Side-chain replacements in a nanobody against a carrier domain-containing protein

The target is a carrier domain-containing protein from Tritonibacter multivorans, possibly a single domain of it.

Target sequence: MVTTSLAETAVYEILTEFAEEWGLDDLELTGSTTLKCDMGFESTDIMQLFLGLQEAFPSVKIPFQNLIMTDGKFVEDVTVQEVIAFVNREIAGSFSPA

The site lies on helices near both ends of the chain, a short central stretch and the adjoining loops. The binder is a nanobody of 126 residues, numbered sequentially rather than by an antibody scheme.

Starting design: QVQLQESGGGLVQAGGSLTLSCAVSGLISSVNSVGWFRQAPGKEREFVAAIVLYDGTTYYTDSVKGRFTISRDNAKNTVFLQMNSLKPEDTAVYYCAARAVERVSGTRIYEPKYYWGQGTQVTVSS

This is the structural model for those sequences.
């Protein structure tokens, strides 16, 4: 059973657009790629990524502060895999079919 | 997009055990939760159990806690419902259901959608 694919698709689509816009054609996006160090994200770019992800999953409130803060401190960087895992956890909703 | 096939139903005496299986196929990458519902004659369909595929979290309705166990085999794309200490009140058609989060065509928006199997009859005799 696949456990990571949906958030992965959404995250890579947005990151690929950033890479295309910034001319990062040679950068291979993998789970170990970091947003700040490898992709050159500034804080506003991270917020734009989060907005794009929240807009992609409007039925779920995604608390992105929990991804970028640990023990009350901002993390220095995040990997693509960390973003994917976080979104996967948050889009798993109540099992409540109509 | 997602197909579910239940198996393992049948007739069993009270106190007995059965294992239901739900094989998941199609666009399985979109599925984030799988669960079981049941419907007894003349009653509404009710939730029985579910498993969140991301982290393995399980949920059960109160009447089956301690007796039923939901589990999965990711290699086989199959979810199981182990039913122990069965009672006549457990008699119902059992349905597998999957919650998939799917892209709305022509957008970047993902929305939950539910898929249902055909059901398998479980009959518990006294």
């Amino acid at each position: 059973m696949v456990t990571t694919s949906l958030a992965e698709t959404a995250v890579y689509e947005i990151l690929t657009e950033f890479a295309e816009e910034w001319g990062l054609d040679d950068l291979e996006l993998t789970g170990s790629t970091t947003l700040k160090c490898d992709m050159g994200f500034e804080s506003t770019d991270i917020m734009q990524l989060f907005l794009g992800l929240q807009e992609a999953f409007p039925s779920v409130k995604i608390p992105f502060q929990n991804l970028i803060m640990t023990d009350g401190k901002f993390v220095e960087d995040v990997t693509v895999q960390e973003v994917i895992a976080f979104v996967n956890r948050e889009i798993a909703g109540s099992f409540s079919p109509a | 997009q997602v197909q579910l096939q239940e198996s393992g139903g049948g007739l069993v005496q009270a106190g007995g055990s059965l294992t239901l299986s739900c094989a998941v196929s199609g666009l399985i990458s979109s599925v984030n939760s799988v669960g079981w519902f049941r419907q007894a004659p003349g009653k509404e369909r009710e939730f029985v159990a579910a498993i969140v595929l991301y982290d393995g979290t399980t949920y059960y309705t109160d009447s089956v806690k301690g007796r039923f166990t939901i589990s999965r085999d990711n290699a086989k794309n199959t979810v199981f419902l182990q039913m122990n200490s069965l009672k006549p009140e457990d008699t119902a058609v059992y349905y597998c259901a999957a919650r998939a989060v799917e892209r709305v065509s022509g957008t970047r928006i993902y929305e939950p959608k539910y898929y249902w199997g055909q059901g398998t009859q479980v009959t518990v005799s006294s």

Initially, the binder's CDR3 spans target L6, F57 and F95 and forms salt bridges with target E13 and E17. All structures and binding outcomes here are computed, not measured. Each step modifies the working design, the best so far, and is compared with it.

Step 1. The variant with R to K at position 103 and Y to H at 114 will presumably bind more weakly. Binder R103 pairs with target E13, while Y114 lies against target F95, S96 and P97. The smaller replacements may reach these partners less well, but the variant has no reliable pose to show this.

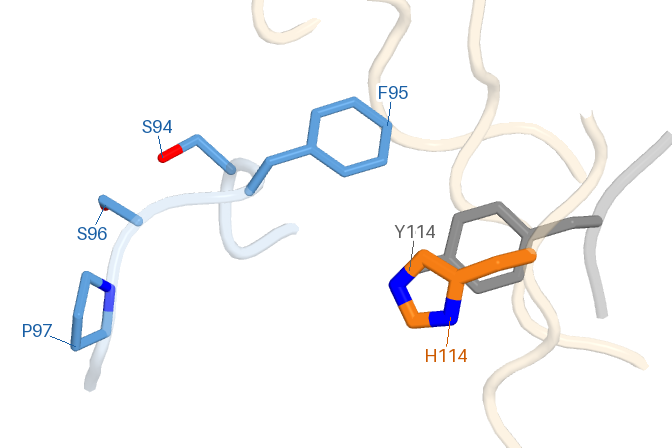
Y to H at 114 beside target F95, S96 and P97, with the old side chain gray, the new one orange and target residues blue. Only one of the repeated predictions is pictured each time, with dashes for its possible hydrogen bonds; the text counts only contacts that most of the models share.

Step 2. Judged against the working design, S to L at position 33, G to N at 35, A to V at 97 and Y to F at 110 confer greatly diminished predicted binding. The first three enlarge small residues around target F95, possibly crowding it. The fourth removes a hydroxyl from the ring contacting target L6, A10, A56 and F57. No dependable pose emerges.

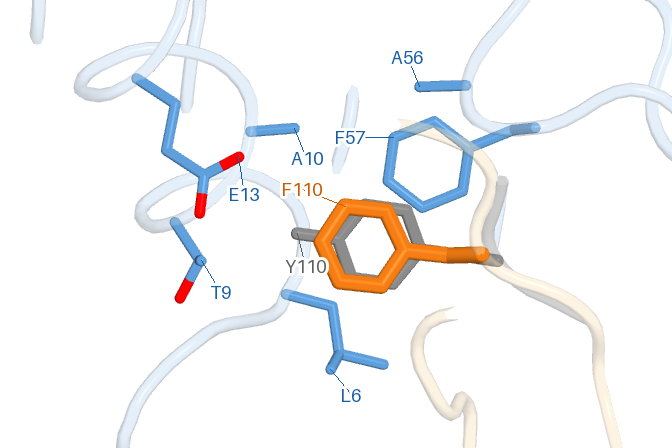
Y to F at 110 near target L6, A10, A56 and F57.

Step 3. With G to R at position 35, L to F at 53, V to I at 101 and Y to D at 110, predicted affinity declines sharply. The complex is uncertain, but charges introduced beside target F95 (binder position 35) and target L6 and F57 (position 110) plausibly suit these nonpolar surfaces poorly.

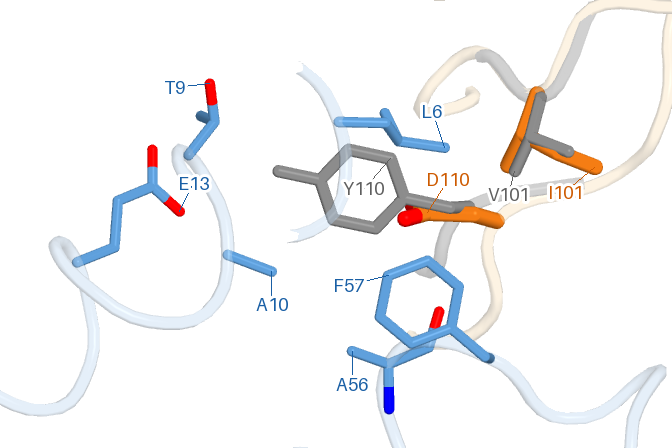
Y to D at 110 and V to I at 101 near target L6 and F57, with the variant laid onto the earlier pose.

Step 4. The variant with R to S at position 99, R to K at 108, I to K at 109 and E to R at 111 is a weaker binder in the prediction. The original residues engage target I91 and F95, E17, P58 and S59, respectively. With so much altered and no trustworthy pose, the cause remains open.

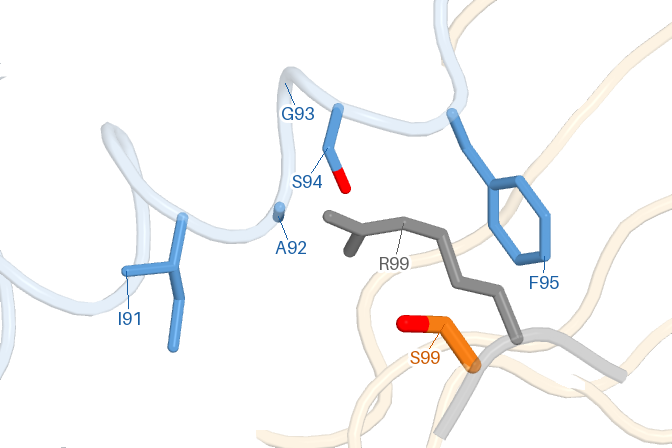
R to S at 99 near target I91 and F95.

Step 5. Replacing Y with L at position 110 and E with S at 111 will presumably weaken binding greatly. Leucine offers less surface than the ring lying on target L6 and F57, and serine may fall short of target S59, to which binder E111 hydrogen-bonds. The variant cannot be placed with confidence.

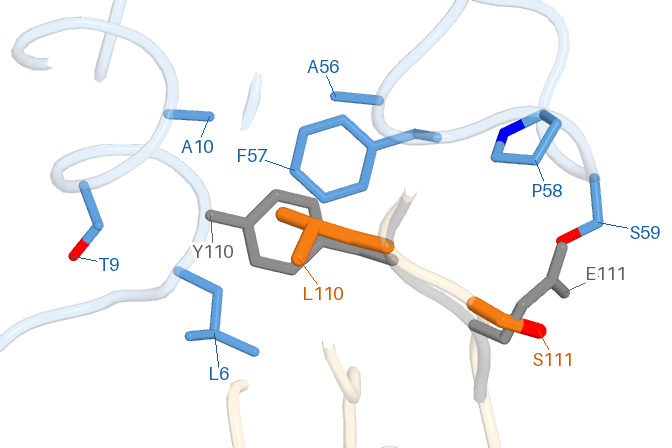
Y to L at 110 and E to S at 111 near target L6, F57 and S59.

Step 6. Together, V to W at position 31 and A to K at 98 confer diminished predicted binding. The original residues only graze target V2 and F95, so lost contacts explain little. The larger side chains might disturb the binder's loops, though the pose is too uncertain to tell.

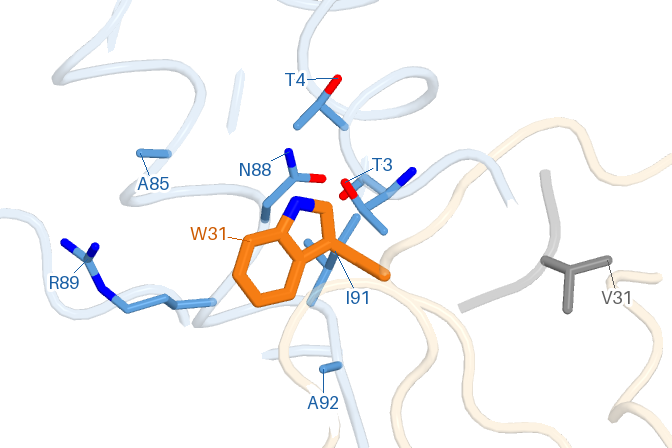
V to W at 31 with target T3, T4 and N88, the variant laid onto the earlier pose.

Step 7. With G to M at position 35, L to Y at 53, R to L at 99 and V to L at 101, predicted affinity improves. Binder L99 trades arginine's hydrogen bond to the target I91 backbone for packing against I91, retaining F95. Binder L101 keeps target L6 and exchanges F57 for I91. Binder M35 reaches target F95, whereas Y53 loses target M1. The pose shifts, bringing binder N32 and V52 onto target N88. Better nonpolar coverage is a likely explanation, and all four replacements enter the working design.

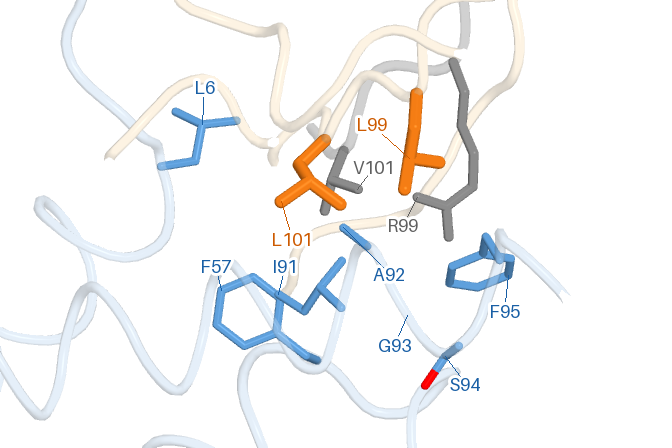
R to L at 99 and V to L at 101 near target L6, I91 and F95.

Step 8. The variant with M to G at position 35, Y to L at 53, L to D at 99 and L to V at 101 is predicted to be a far weaker binder. It lacks a reliable pose and amounts to the starting design with aspartate at 99. A short, charged side chain probably fits badly where leucine covers target I91 and F95.

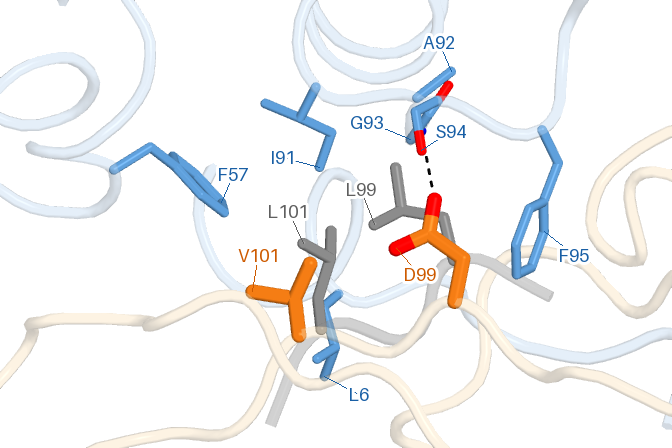
L to D at 99 and L to V at 101 near target L6, I91 and F95.

Step 9. Replacing S with R at position 33 and A with M at 50 will presumably weaken binding. Both original residues hardly meet the target. Binder R33 now hydrogen-bonds to the backbone of target I91, A92 and F95, and M50 reaches target P97. However, the pose moves, separating binder N32 from target N88 and binder M35 from target F95. These losses may outweigh the gains.

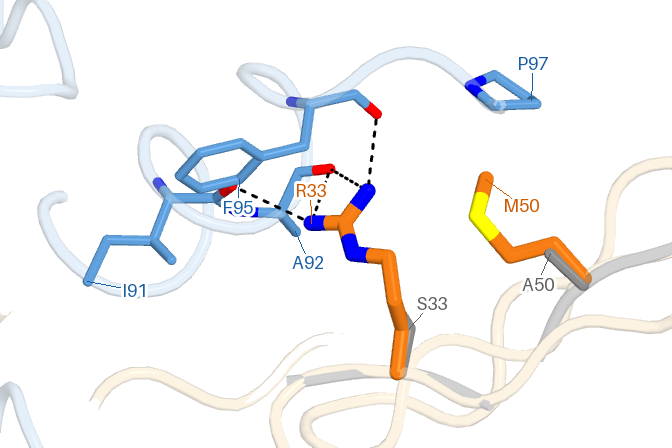
S to R at 33 and A to M at 50 near target I91, F95 and P97, with the old binder laid onto the new pose.

Step 10. Judged against the working design, N to D at position 32 and Y to R at 53 greatly diminish predicted binding. Binder N32 hydrogen-bonds to both the backbone and side chain of target N88, while Y53 merely brushes target T3. Aspartate lacks asparagine's hydrogen-bond donor, which may matter, although no credible pose confirms it.

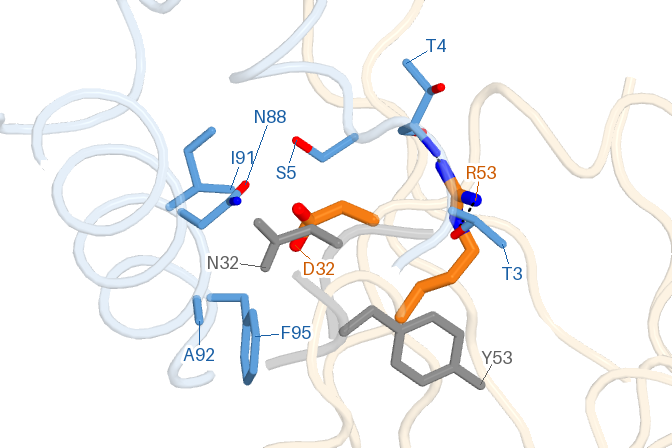
N to D at 32 and Y to R at 53 near target T3 and N88.

Step 11. With T to S at position 57, L to F at 101, E to D at 102 and R to K at 108, predicted affinity falls steeply. Binder F101 adds target F57 and V60 to its partners, but the pose shifts and binder N32 and V52 leave target N88. Binder S57 loses target R89, D102 makes no steady contact, and K108 keeps the salt bridge to target E17 but not E13. Extra packing apparently fails to compensate.

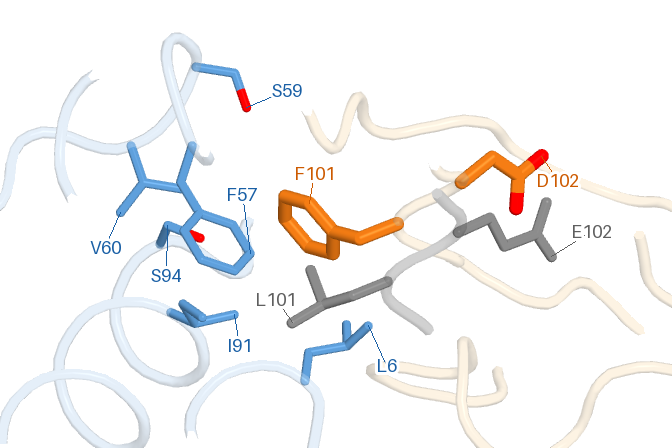
L to F at 101 and E to D at 102 near target L6, F57, V60 and I91.

Step 12. The variant with Y to F at position 54 and L to I at 101 is a weaker binder in the model. Binder F54 retains target I84, A85 and N88, exchanging S5 for Q81, and I101 keeps leucine's partners. Elsewhere, contacts with target F95 and S59 lapse and one with A10 appears. These modest changes do not clearly explain the result.

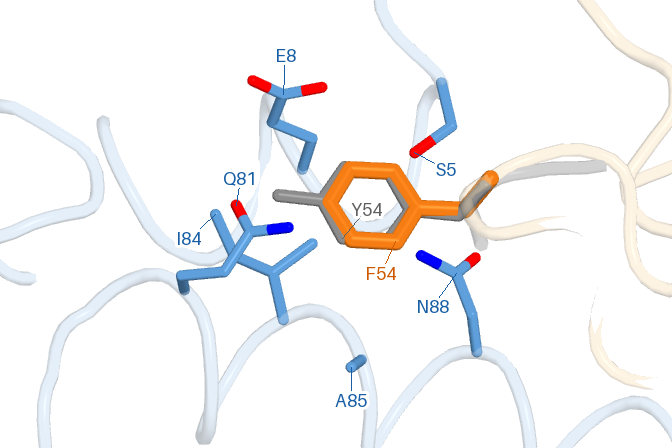
Y to F at 54 near target I84, A85 and N88.

Step 13. Replacing Y with L at position 53 and P with L at 112 will presumably strengthen binding. Proline rests on target S59 and F95, whereas binder L112 reaches V60, I91 and F95, plausibly extending the nonpolar cluster. The restored L53 regains target M1, as do binder V24 and N74. Either replacement could be responsible, and both join the working design.

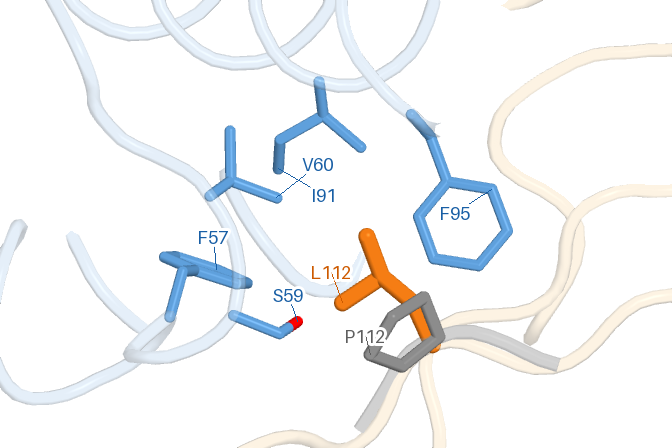
P to L at 112 near target V60, I91 and F95.

Step 14. Together, Y to L at position 54 and Y to R at 110 confer much poorer predicted binding. Binder L54 keeps target N88 but loses I84 and A85. Binder R110 preserves most of tyrosine's contacts, adding hydrogen bonds to target L6 and T9 and a salt bridge with E13, while contacts with target M1 disappear elsewhere. The polar gains seemingly cannot make up for the lost packing.

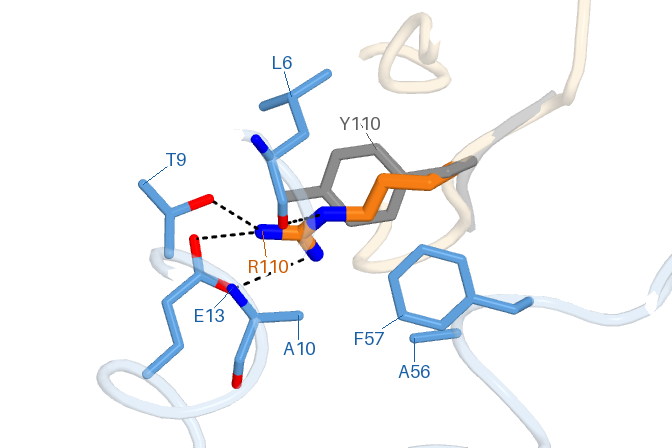
Y to R at 110 near target L6, T9, E13 and F57.

Step 15. With T to E at position 57, L to V at 99, L to F at 101 and Y to I at 114, predicted affinity declines greatly. The first alters the contact with target R89, and the others reshape the surface covering target L6, I91 and F95. No reliable pose results, but the outcome suggests that nonpolar character alone may be insufficient there.

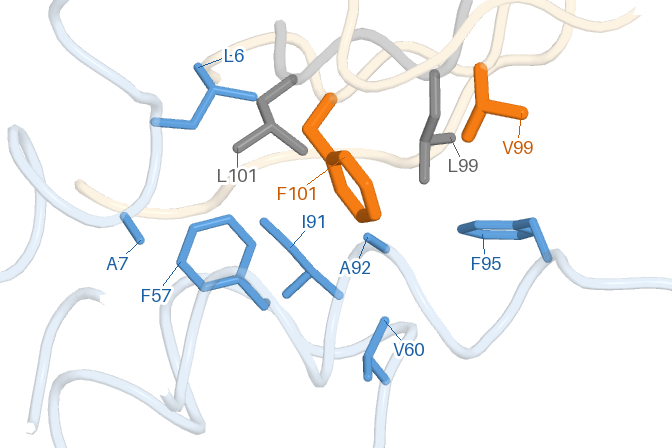
L to F at 101 and L to V at 99 near target L6, I91 and F95.

Step 16. The variant with Y to N at position 54, R to A at 103, L to W at 112 and Y to R at 114 is predicted to be a much weaker binder. It removes the rings facing target I84 and F95, gives up a salt bridge to target E13 and adds bulk beside target V60. Its uncertain pose leaves these effects unresolved.

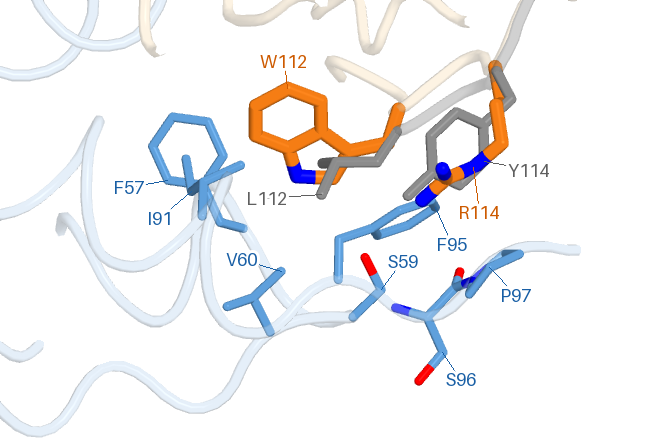
L to W at 112 and Y to R at 114 near target V60 and F95, with the variant laid onto the earlier pose.

Step 17. Replacing Y with A at position 54 and Y with L at 110 will presumably weaken binding severely. Binder A54 loses target I84 and A85 and scarcely reaches N88. Binder L110 keeps target L6, F57 and the backbone hydrogen bond to A56, but loses packing against A10 and A56. Both smaller residues probably leave too much surface uncovered.

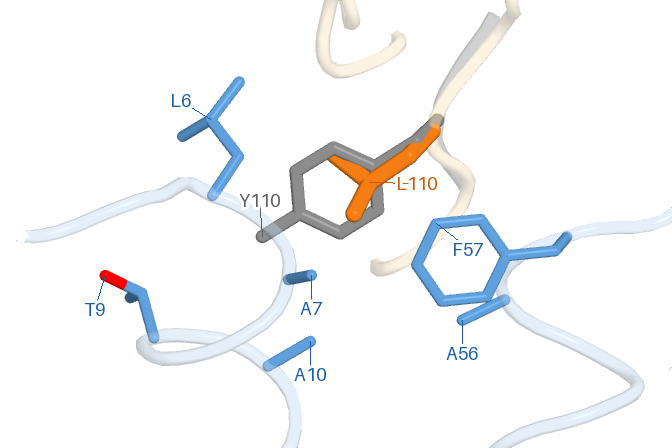
Y to L at 110 near target L6, A10, A56 and F57.

Step 18. Judged against the working design, S to E at position 29 and S to V at 30 confer essentially no change in predicted binding. Binder E29, like serine, only skims target T4, S5 and L6, while V30 settles against L6. This edge of the interface appears tolerant, and neither replacement is kept.

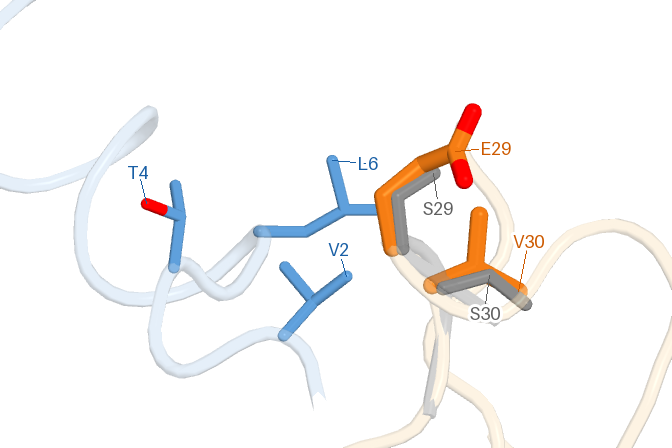
S to E at 29 and S to V at 30 near target T4 and L6.

Step 19. With M to G at position 35 and Y to W at 114, predicted affinity improves. Binder M35 by now only grazes target A92, so little contact is sacrificed. The larger ring of binder W114 adds target S94 to F95, and binder F37 moves from target P97 onto F95. Closer enclosure of F95 may explain the gain, and both replacements are kept.

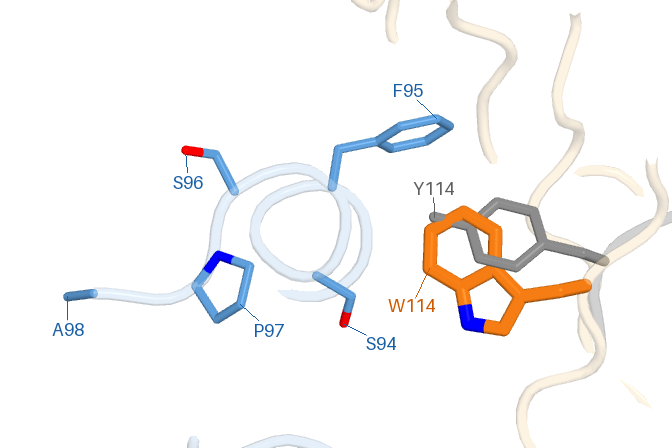
Y to W at 114 near target S94 and F95.

The design from step 19 is the best overall, with a confidently modelled interface and far better predicted binding than the start. It differs from the start only by L99, L101, L112 and W114, all in CDR3.

Final design: QVQLQESGGGLVQAGGSLTLSCAVSGLISSVNSVGWFRQAPGKEREFVAAIVLYDGTTYYTDSVKGRFTISRDNAKNTVFLQMNSLKPEDTAVYYCAALALERVSGTRIYELKWYWGQGTQVTVSS

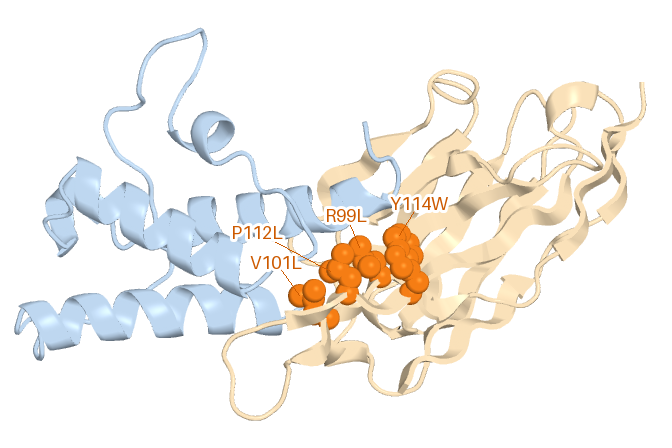
The final complex, with the target pale blue, the binder pale orange and side chains differing from the start as orange spheres.

The predictions favor close nonpolar coverage of target L6, F57, V60, I91 and F95, supplied by leucines at binder positions 99, 101 and 112 and tryptophan at 114. They also favor tyrosine at binder 54, against target I84, A85 and N88, and at binder 110, against target L6, A10 and F57. Around this core, they favor keeping binder N32 for hydrogen bonds to target N88, binder T57 beside target R89, and binder R103 and R108 opposite target E13 and E17. Because replacements come in groups, these individual preferences remain inferences. The changes to avoid appear to be charge within the nonpolar core, loss of either tyrosine, and added bulk that draws the binder away from target N88.